Fitting an Antibody Fv to a PRC-Barrel Protein

A surface that mixes carboxylates with nonpolar side chains poses a chemical problem: covering nonpolar groups is favorable, but stripping water from neighboring charges is costly. The PRC-barrel domain-containing protein of a Euryarchaeota archaeon presents such a site, built largely from loops.

Target sequence: MPPITFSKDLLGRNVLDAASDVLGTLENIELDISTGHILSLCVKAAPDIDVEALPWPTGASGVVLVPLEAVEKVTSAIHLNV

Starting antibody Fv: VH: QVQLVQSGAEVKKPGSSVKVSCKASGGTFSRFVISWVRQAPGQGLEWMGWILVSRGVTNYAQKFQGRVIITADESSNTAYMELNSLKSEDTAVYYCAKPGNSSSRSLLTALGHPLAIWGQGTMVTVSS VL: DIVLTQTPLSLPVSLGDQASISCRSSQSLLYFDPSKSLHWYLQKPGQSPKLLIYKASNRASGVPDRFSGSGSGTDFTLKISRVEAEDLGVYFCSQLNNLYHTTFGAGTKLELK

Co-folded model of the target and the binder:
């Protein structure tokens, strides 16, 4: 059975790249109001990450918008496939 | 200074497979991302996929999914691209390439950099 | 997948001319910024591609200042202020999608009249 969780329980978890290095922490989830589909994870980048070197869109204050399709699995951390 | 040196030209029959090698010198191979790009005679560039060497994680263009296998051997500092079920339209020069160096150690910043370092290319001719 | 449309496909010039090459991305702008991964390469005859401009407007190391890149949204331009003989060849734009897949434009051949 696939596990079910609430988005609140994911906030603050580390987001790890495919090399298992920390990209940042989950700050929010972005969704399309018209469909209810989740579009992206709003990730507050770690201080040493240059968000402008990433191909993904950026938000305010060091936030990067990570597409949902980049998520491989969720444990105590959110693991990316890239 | 990183250099990529590829294996020599190959002539193959339709239905067979080819495996092109790409040997890296300099840098830290386990940290590399190696991309493969092909170019048919007189045509443009076509991206095939990449590999993250340290984890063996691959990303393939949809067109090649199921026919291409990209691998890496850290003991020989060599990446490989294997293309199966060859057809005459697979006749092309095959390049390996990698992103340039970054001051960041982050994988994602490395993957976002353009392909600054290219191998010399390997001509693969598919003909009966 | 993203389609990059380059125009023109062939650009005949005289040496010293100004040249302008266009690349248009089919990518939707909703939550995606093509300029962060829009790059330009030059392939001279018989050579591997060489990085020229990265992230729409930044010159790679050793690239003369007669090359400039510009654009935003889905429309990007490479300009050469005064074409020299070493500038002849095929110019490609490229872009990553949001899962790190690369697309190339079809190329623009810069050639003498």
């Amino acid at each position: 059975m696939p596990p079910i969780t609430f988005s609140k329980d994911l906030l603050g978890r580390n987001v790890l790249d495919a090399a298992s290095d920390v990209l940042g922490t989950l700050e929010n989830i972005e969704l399309d109001i018209s469909t209810g589909h989740i579009l992206s994870l709003c990730v507050k980048a770690a201080p040493d990450i240059d968000v402008e070197a990433l191909p993904w869109p950026t938000g305010a204050s060091g936030v990067v918008l990570v597409p949902l399709e980049a998520v491989e699995k969720v444990t105590s951390a959110i693991h990316l496939n890239v | 200074q990183v250099q990529l040196v590829q294996s020599g030209a190959e002539v193959k029959k339709p239905g067979s497979s080819v495996k092109v090698s790409c040997k890296a010198s300099g840098g830290t191979f386990s940290r590399f991302v190696i991309s493969w790009v092909r170019q048919a005679p007189g045509q443009g560039l076509e991206w095939m996929g990449w590999i993250l060497v340290s984890r063996g994680v691959t990303n393939y263009a949809q067109k090649f999914q199921g026919r291409v296998i990209i691998t890496a051997d850290e003991s020989s500092n060599t990446a490989y691209m294997e293309l199966n079920s060859l057809k005459s339209e697979d006749t092309a020069v095959y390049y390996c390439a990698k992103p340039g160096n970054s001051s960041s150690r982050s994988l994602l910043t490395a993957l976002g950099h353009p392909l600054a370092i290219w191998g010399q290319g390997t001509m693969v001719t598919v003909s009966s | 997948d993203i389609v990059l449309t380059q125009t023109p496909l062939s650009l005949p010039v005289s040496l010293g001319d100004q040249a302008s090459i266009s690349c248009r991305s089919s990518q939707s702008l909703l939550y995606f910024d093509p300029s962060k991964s829009l790059h330009w390469y030059l392939q001279k005859p018989g050579q591997s591609p060489k990085l020229l401009i990265y992230k729409a407007s930044n010159r790679a190391s050793g690239v003369p200042d007669r090359f400039s890149g510009s654009g935003s949204g889905t429309d990007f331009t490479l300009k050469i202020s005064r074409v020299e003989a070493e500038d002849l060849g095929v110019y490609f734009c490229s872009q990553l999608n949001n899962l790190y897949h690369t697309t190339f434009g079809a190329g623009t051949k810069l050639e003498l009249k």

All structures and outcomes here are computed predictions, not measurements, and real binding may differ. The prefixes H: and L: mark the binder's heavy and light chains, and unprefixed residues belong to the target. Numbering runs sequentially along each chain.

Initially, the heavy chain's third binding loop, CDR-H3, lies against Asp17, Leu23, Leu54 and their neighbors, while the light chain's CDR-L3 meets Pro55, Trp56, Pro67 and Val82. Each round makes a substitution in the best design so far, called the template, and is judged against it.

1. L:Ser37Gln is expected to lower affinity for the target. The serine, in CDR-L1, only grazes Pro55. Glutamine is longer and may be hard to accommodate, but the variant cannot be placed reliably on the target, so the cause is uncertain. The starting design remains the template.

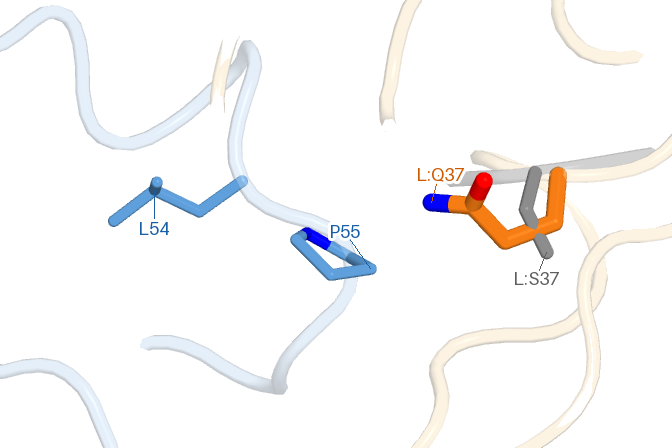
L:Ser37Gln near Leu54 and Pro55, with the old side chain in gray, the new one in orange and target residues in blue. Dashes in these pictures mark polar contacts in a single prediction; the text counts only contacts that most of the models share.

2. For L:Leu99Ile, the affinity prediction is a decline from the template. This CDR-L3 leucine rests against Glu69 and Ala70. Isoleucine has the same volume but branches nearer the backbone, which could disturb the loop, although there is no dependable model of the complex to confirm this. Leucine stays.

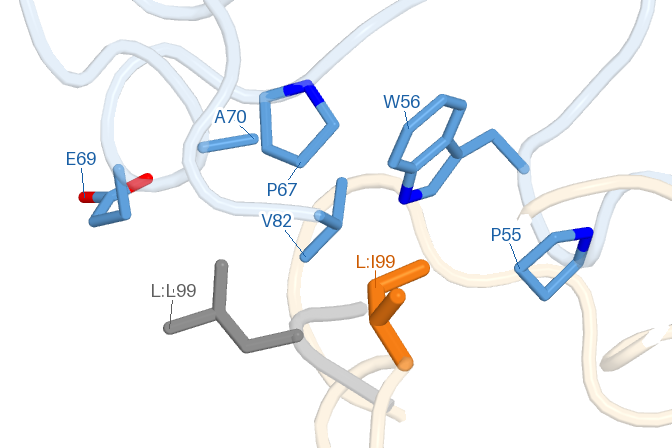
L:Leu99Ile with Pro67, Glu69, Ala70 and Val82 among the surrounding target residues.

3. The binder carrying L:Tyr100Ser is predicted to fall far short of the template in binding. The tyrosine of CDR-L3 sits against Pro55, Trp56 and Val82. How the variant docks is unresolved, but a small polar serine probably cannot cover this nonpolar patch as a ring does. The substitution is dropped.

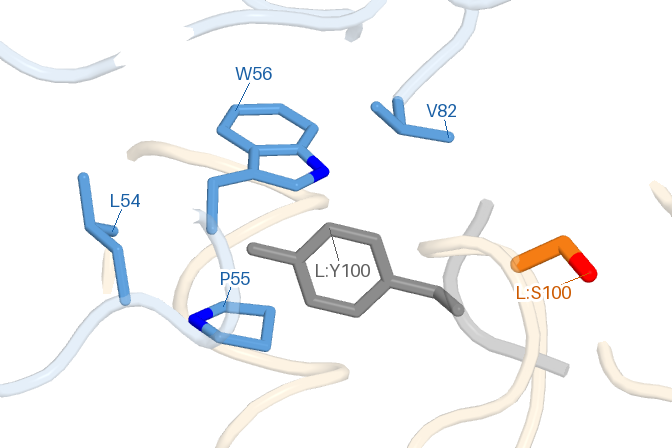
L:Tyr100Ser superimposed on the template's pose, beside Leu54, Pro55, Trp56 and Val82.

4. The L:Tyr100Phe form is predicted to grip the target more tightly. Phenylalanine keeps the contacts with Pro55, Trp56 and Val82 and adds Leu54. Elsewhere, H:Arg55 gains a salt bridge to Asp21 and L:Leu99 reaches Val82, while L:Lys36 leaves Pro55. Together with the serine result, this suggests that the patch suits a ring without a polar hydroxyl. This variant becomes the template.

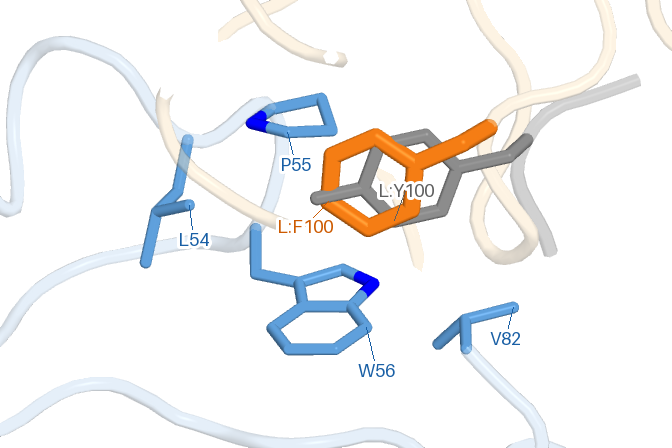
L:Tyr100Phe among Leu54, Pro55, Trp56 and Val82.

5. L:Phe32Tyr, set against the template, comes out about equivalent in predicted affinity. The CDR-L1 phenylalanine lies against Pro57, whereas tyrosine only brushes Pro55 and Pro57. The added hydroxyl seems to be tolerated without offering an advantage, and the template keeps phenylalanine.

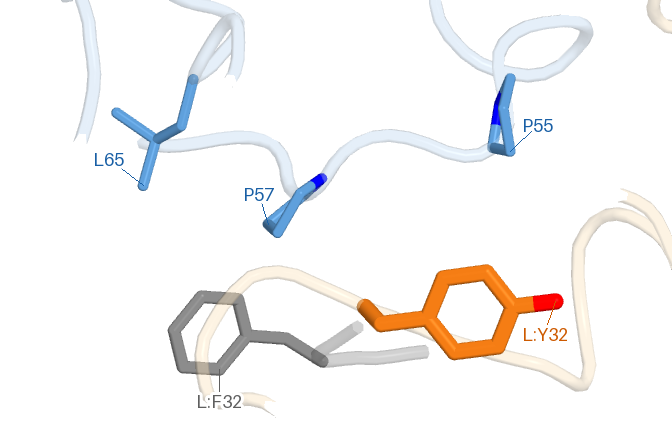
L:Phe32Tyr near Pro55, Pro57 and Leu65.

6. H:Arg55Tyr is expected to weaken binding. In CDR-H2, arginine touches Ala19, hydrogen-bonds to its backbone and pairs with Asp21. Tyrosine still touches Ala19 but loses the backbone bond and offers Asp21 only a neutral hydrogen bond. New interactions elsewhere, including a salt bridge from H:Arg105 to Asp48, apparently do not compensate. Arginine is retained.

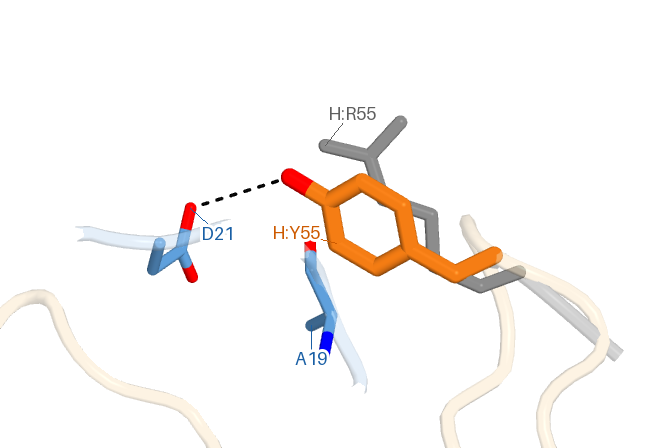
H:Arg55Tyr beside Ala19 and Asp21.

7. For H:Leu108Trp, computed affinity declines from that of the template. The CDR-H3 leucine meets Asp17, Leu23, Trp56 and Val82. Tryptophan trades Val82 for Leu54 and Leu80, while H:Leu107 loses Ala19, H:Thr109 loses Ala53 and L:Lys36 loses a hydrogen bond to the Val51 backbone. The bulky indole may be displacing its neighbors. Leucine stays.

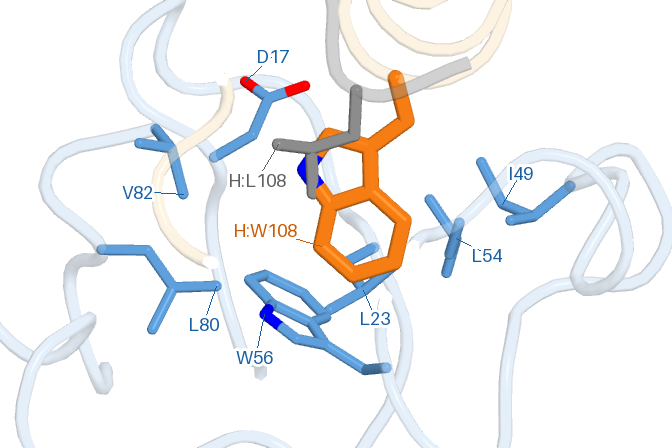
H:Leu108Trp with Asp17, Leu23, Leu54, Trp56, Leu80 and Val82.

8. The binder carrying H:Thr109Pro outperforms the template in predicted binding. Threonine contacts Ala53, whereas proline settles against Ile49. H:Ser104 now meets Asp48 and Ile49, and H:Val57 gains contact with Ala19 as H:Leu107 loses it. Because proline restricts backbone rotation, it may hold CDR-H3 in a shape that suits this target loop. The substitution is carried forward.

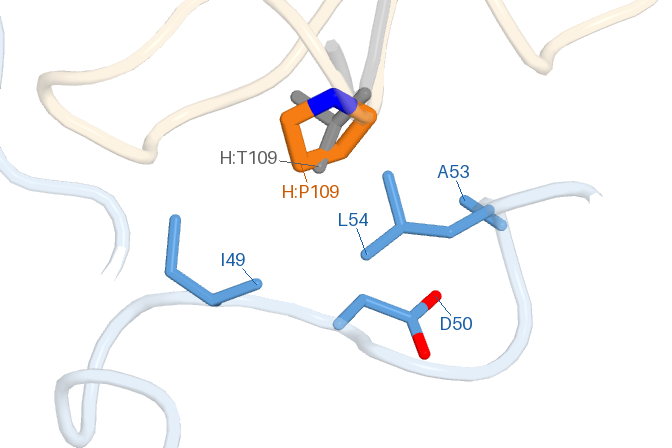
H:Thr109Pro near Ile49, Asp50, Ala53 and Leu54.

9. The H:Ser104Val form is modelled as holding the target far less tightly. Serine fits against Asp48 and Ile49, but valine finds no lasting contact. Next to it in CDR-H3, H:Arg105 loses its backbone hydrogen bond to Asp48, and H:Ser106 its bond to Asp17. A branched side chain may keep this whole segment from seating. The template is unchanged.

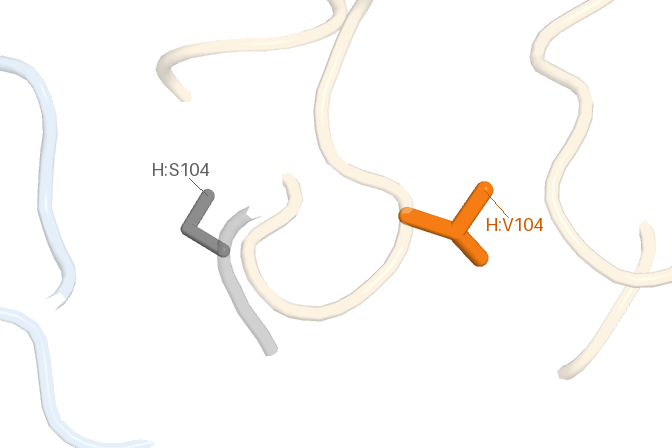
H:Ser104Val with the template superimposed on the variant's pose and no target residue within drawing range.

10. H:Ser104Asp, compared with the template, is far worse in predicted affinity. Aspartate keeps the contact with Ile49 but not Asp48, and H:Pro109 also parts from Ile49. Repulsion from Asp48 and Asp50 is plausible, although the result with neutral valine suggests that size matters too. Serine is retained.

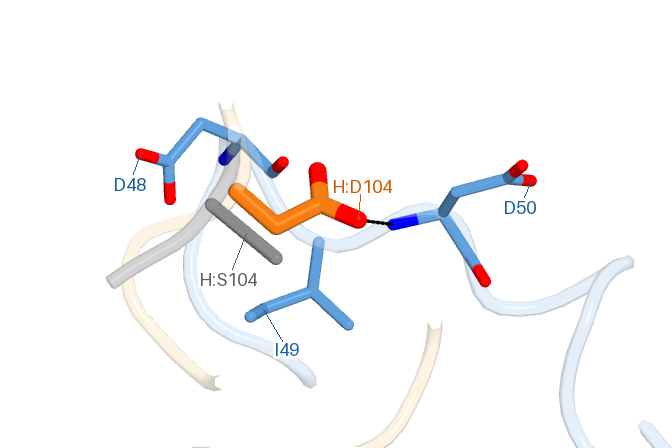
H:Ser104Asp beside Asp48, Ile49 and Asp50.

11. H:Pro109Leu is expected to lower affinity sharply. Leucine touches Ile49 just as proline does, yet H:Ser104 separates from Asp48 and Ile49, and H:Leu52 and H:Leu107 replace H:Val57 at Ala19. Proline's value therefore seems to lie more in shaping the loop than in its own contact. It remains in the template.

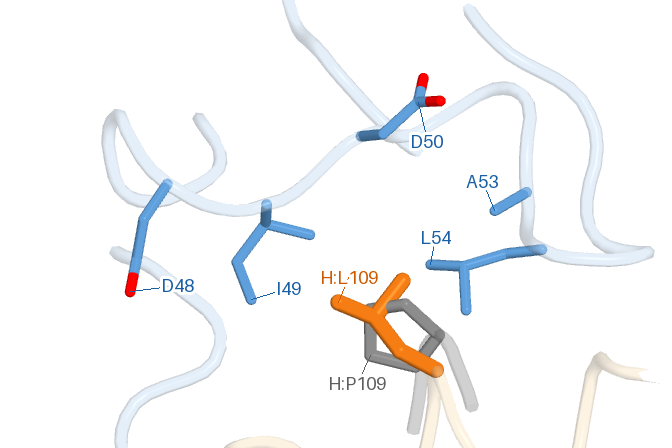
H:Pro109Leu with Asp48, Ile49, Asp50, Ala53 and Leu54.

12. For H:Ser104Glu, the prediction is a steep decline in affinity. Glutamate gives up serine's contacts with Asp48 and Ile49 and brings its negative charge close to Asp50. H:Arg105 also loses its hold on Asp21 and Asp48. Added length and charge repulsion probably act together, and the substitution is discarded.

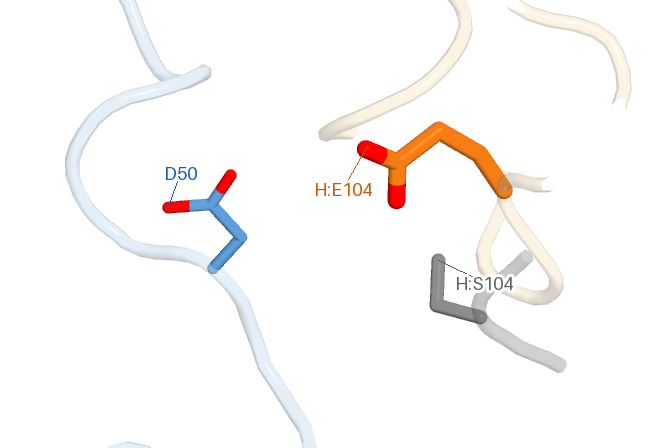
H:Ser104Glu near Asp50, with the template superimposed on the variant's pose.

13. The binder carrying H:Pro109Phe is predicted to bind far more weakly than the template. Phenylalanine reaches beyond Ile49 to Asp50, Ala53 and Leu54, but H:Ser104 again loses Asp48 and Ile49, and H:Val57 loses Ala19. Broader contact at one position appears not to repay disruption around it. Proline stays.

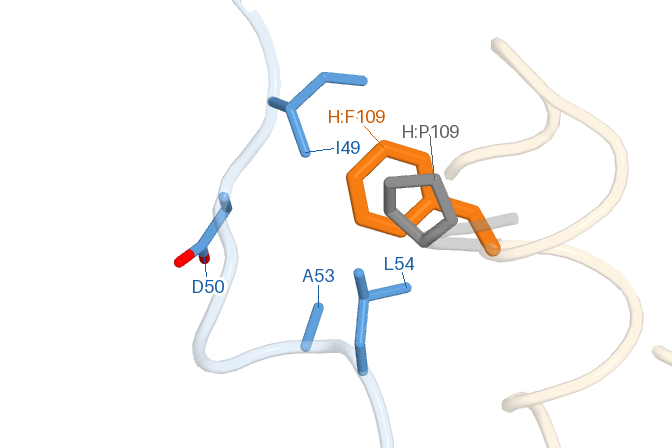
H:Pro109Phe among Ile49, Asp50, Ala53 and Leu54.

14. The H:Ser104Lys form is expected to grip the target much less tightly. A positive charge might seem suited to serine's place beside Asp48 and Ile49, yet no trustworthy bound arrangement emerges. Since neutral, negative and positive replacements all fare badly, serine's small size, and perhaps its hydroxyl, is the likelier requirement. The template keeps it.

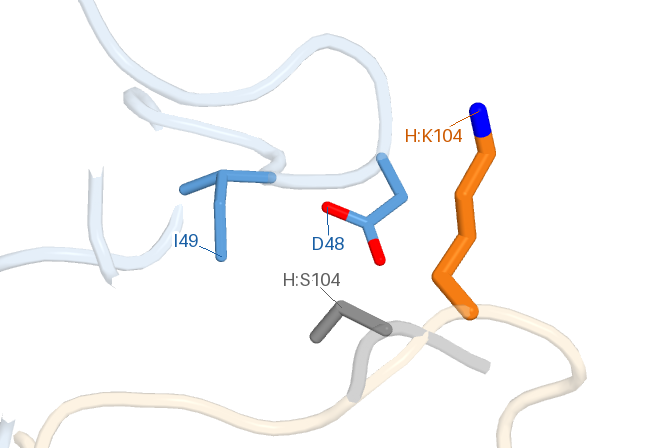
H:Ser104Lys superimposed on the template's pose, beside Asp48 and Ile49.

15. H:Pro109Tyr, set against the template, is far worse in computed binding. Tyrosine meets Ala53 instead of Ile49. Although L:Phe32 and L:Lys36 gain contact with Pro55, H:Ser104 and H:Val57 lose their partners, as they do with leucine and phenylalanine. The repeated pattern supports a structural role for proline, which is retained.

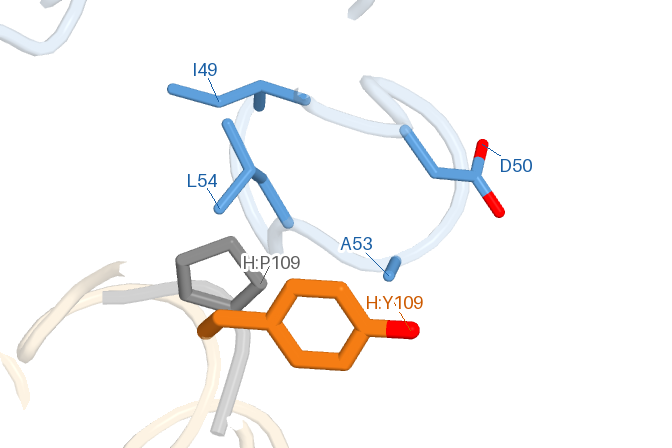
H:Pro109Tyr near Ile49, Asp50, Ala53 and Leu54.

16. L:Asn98Phe is expected to raise affinity for the target. This CDR-L3 position keeps its backbone hydrogen bond to Trp56, while its packing shifts from Trp56 and Pro67 to Pro67 and Glu69. L:Phe32 and L:Leu96 gain contact with Pro55, although L:Leu99 lets go of Glu69 and Val82. The ring probably covers Pro67 and the hydrocarbon part of Glu69 better than an amide can. This variant becomes the template.

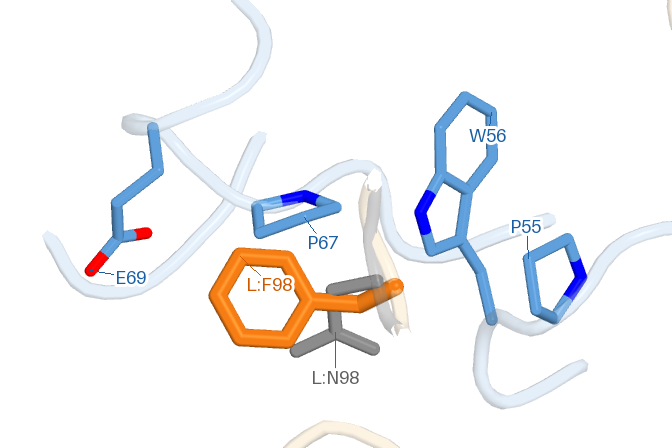
L:Asn98Phe with Pro55, Trp56, Pro67 and Glu69.

17. For H:Leu108Asp, predicted affinity falls far below that of the template. Leucine at this stage lies against Asp17 and Val82. Aspartate would put a carboxylate between a like charge and a nonpolar side chain, a likely penalty, though the variant's placement is too uncertain to show it. Leucine is kept.

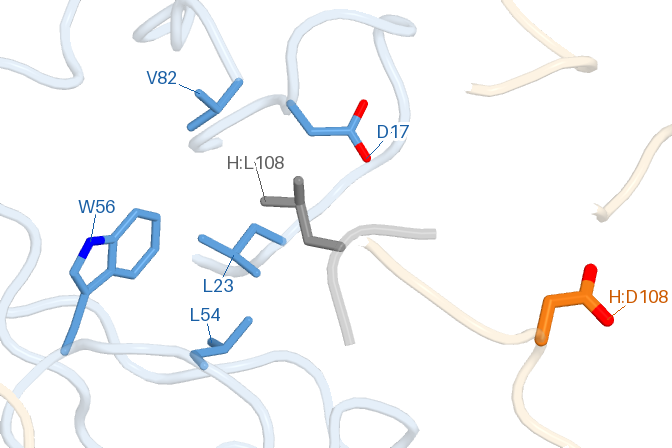
H:Leu108Asp superimposed on the template's pose, among Asp17, Leu23, Leu54, Trp56 and Val82.

The best design overall is L:Tyr100Phe + H:Thr109Pro + L:Asn98Phe. It is predicted to bind far better than the starting Fv, with moderate confidence in the modelled interface.

Final sequence: VH: QVQLVQSGAEVKKPGSSVKVSCKASGGTFSRFVISWVRQAPGQGLEWMGWILVSRGVTNYAQKFQGRVIITADESSNTAYMELNSLKSEDTAVYYCAKPGNSSSRSLLPALGHPLAIWGQGTMVTVSS VL: DIVLTQTPLSLPVSLGDQASISCRSSQSLLYFDPSKSLHWYLQKPGQSPKLLIYKASNRASGVPDRFSGSGSGTDFTLKISRVEAEDLGVYFCSQLNFLFHTTFGAGTKLELK

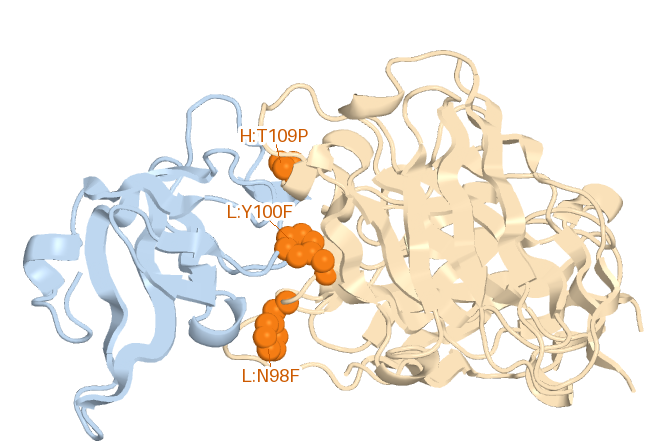
The final complex, with the target in pale blue, the binder in pale orange and the side chains of L:Tyr100Phe + H:Thr109Pro + L:Asn98Phe as orange spheres.

Against this target, the predictions favor nonpolar rings in CDR-L3: L:Phe100 on the patch formed by Leu54, Pro55, Trp56 and Val82, and L:Phe98 over Pro67, with its backbone bonded to Trp56. In CDR-H3 they favor a compact fit, with small H:Ser104 beside Asp48 and Ile49, rigid H:Pro109 against Ile49, and medium-sized, nonpolar H:Leu108 against Asp17 and Val82. Polar support comes from hydrogen bonds joining H:Arg55 to the Ala19 backbone, the H:Arg105 backbone to Asp48, and H:Ser106 to Asp17.

The predictions argue most strongly against enlarging H:Ser104 whatever the charge, replacing H:Pro109 with a bulky residue, making H:Leu108 acidic or removing the ring at L:100. They also disfavor tryptophan at H:108, tyrosine at H:55, isoleucine at L:99 and glutamine at L:37. The preferred binder covers the target's nonpolar patches with rings while leaving CDR-H3 room to lie close against its acidic loops.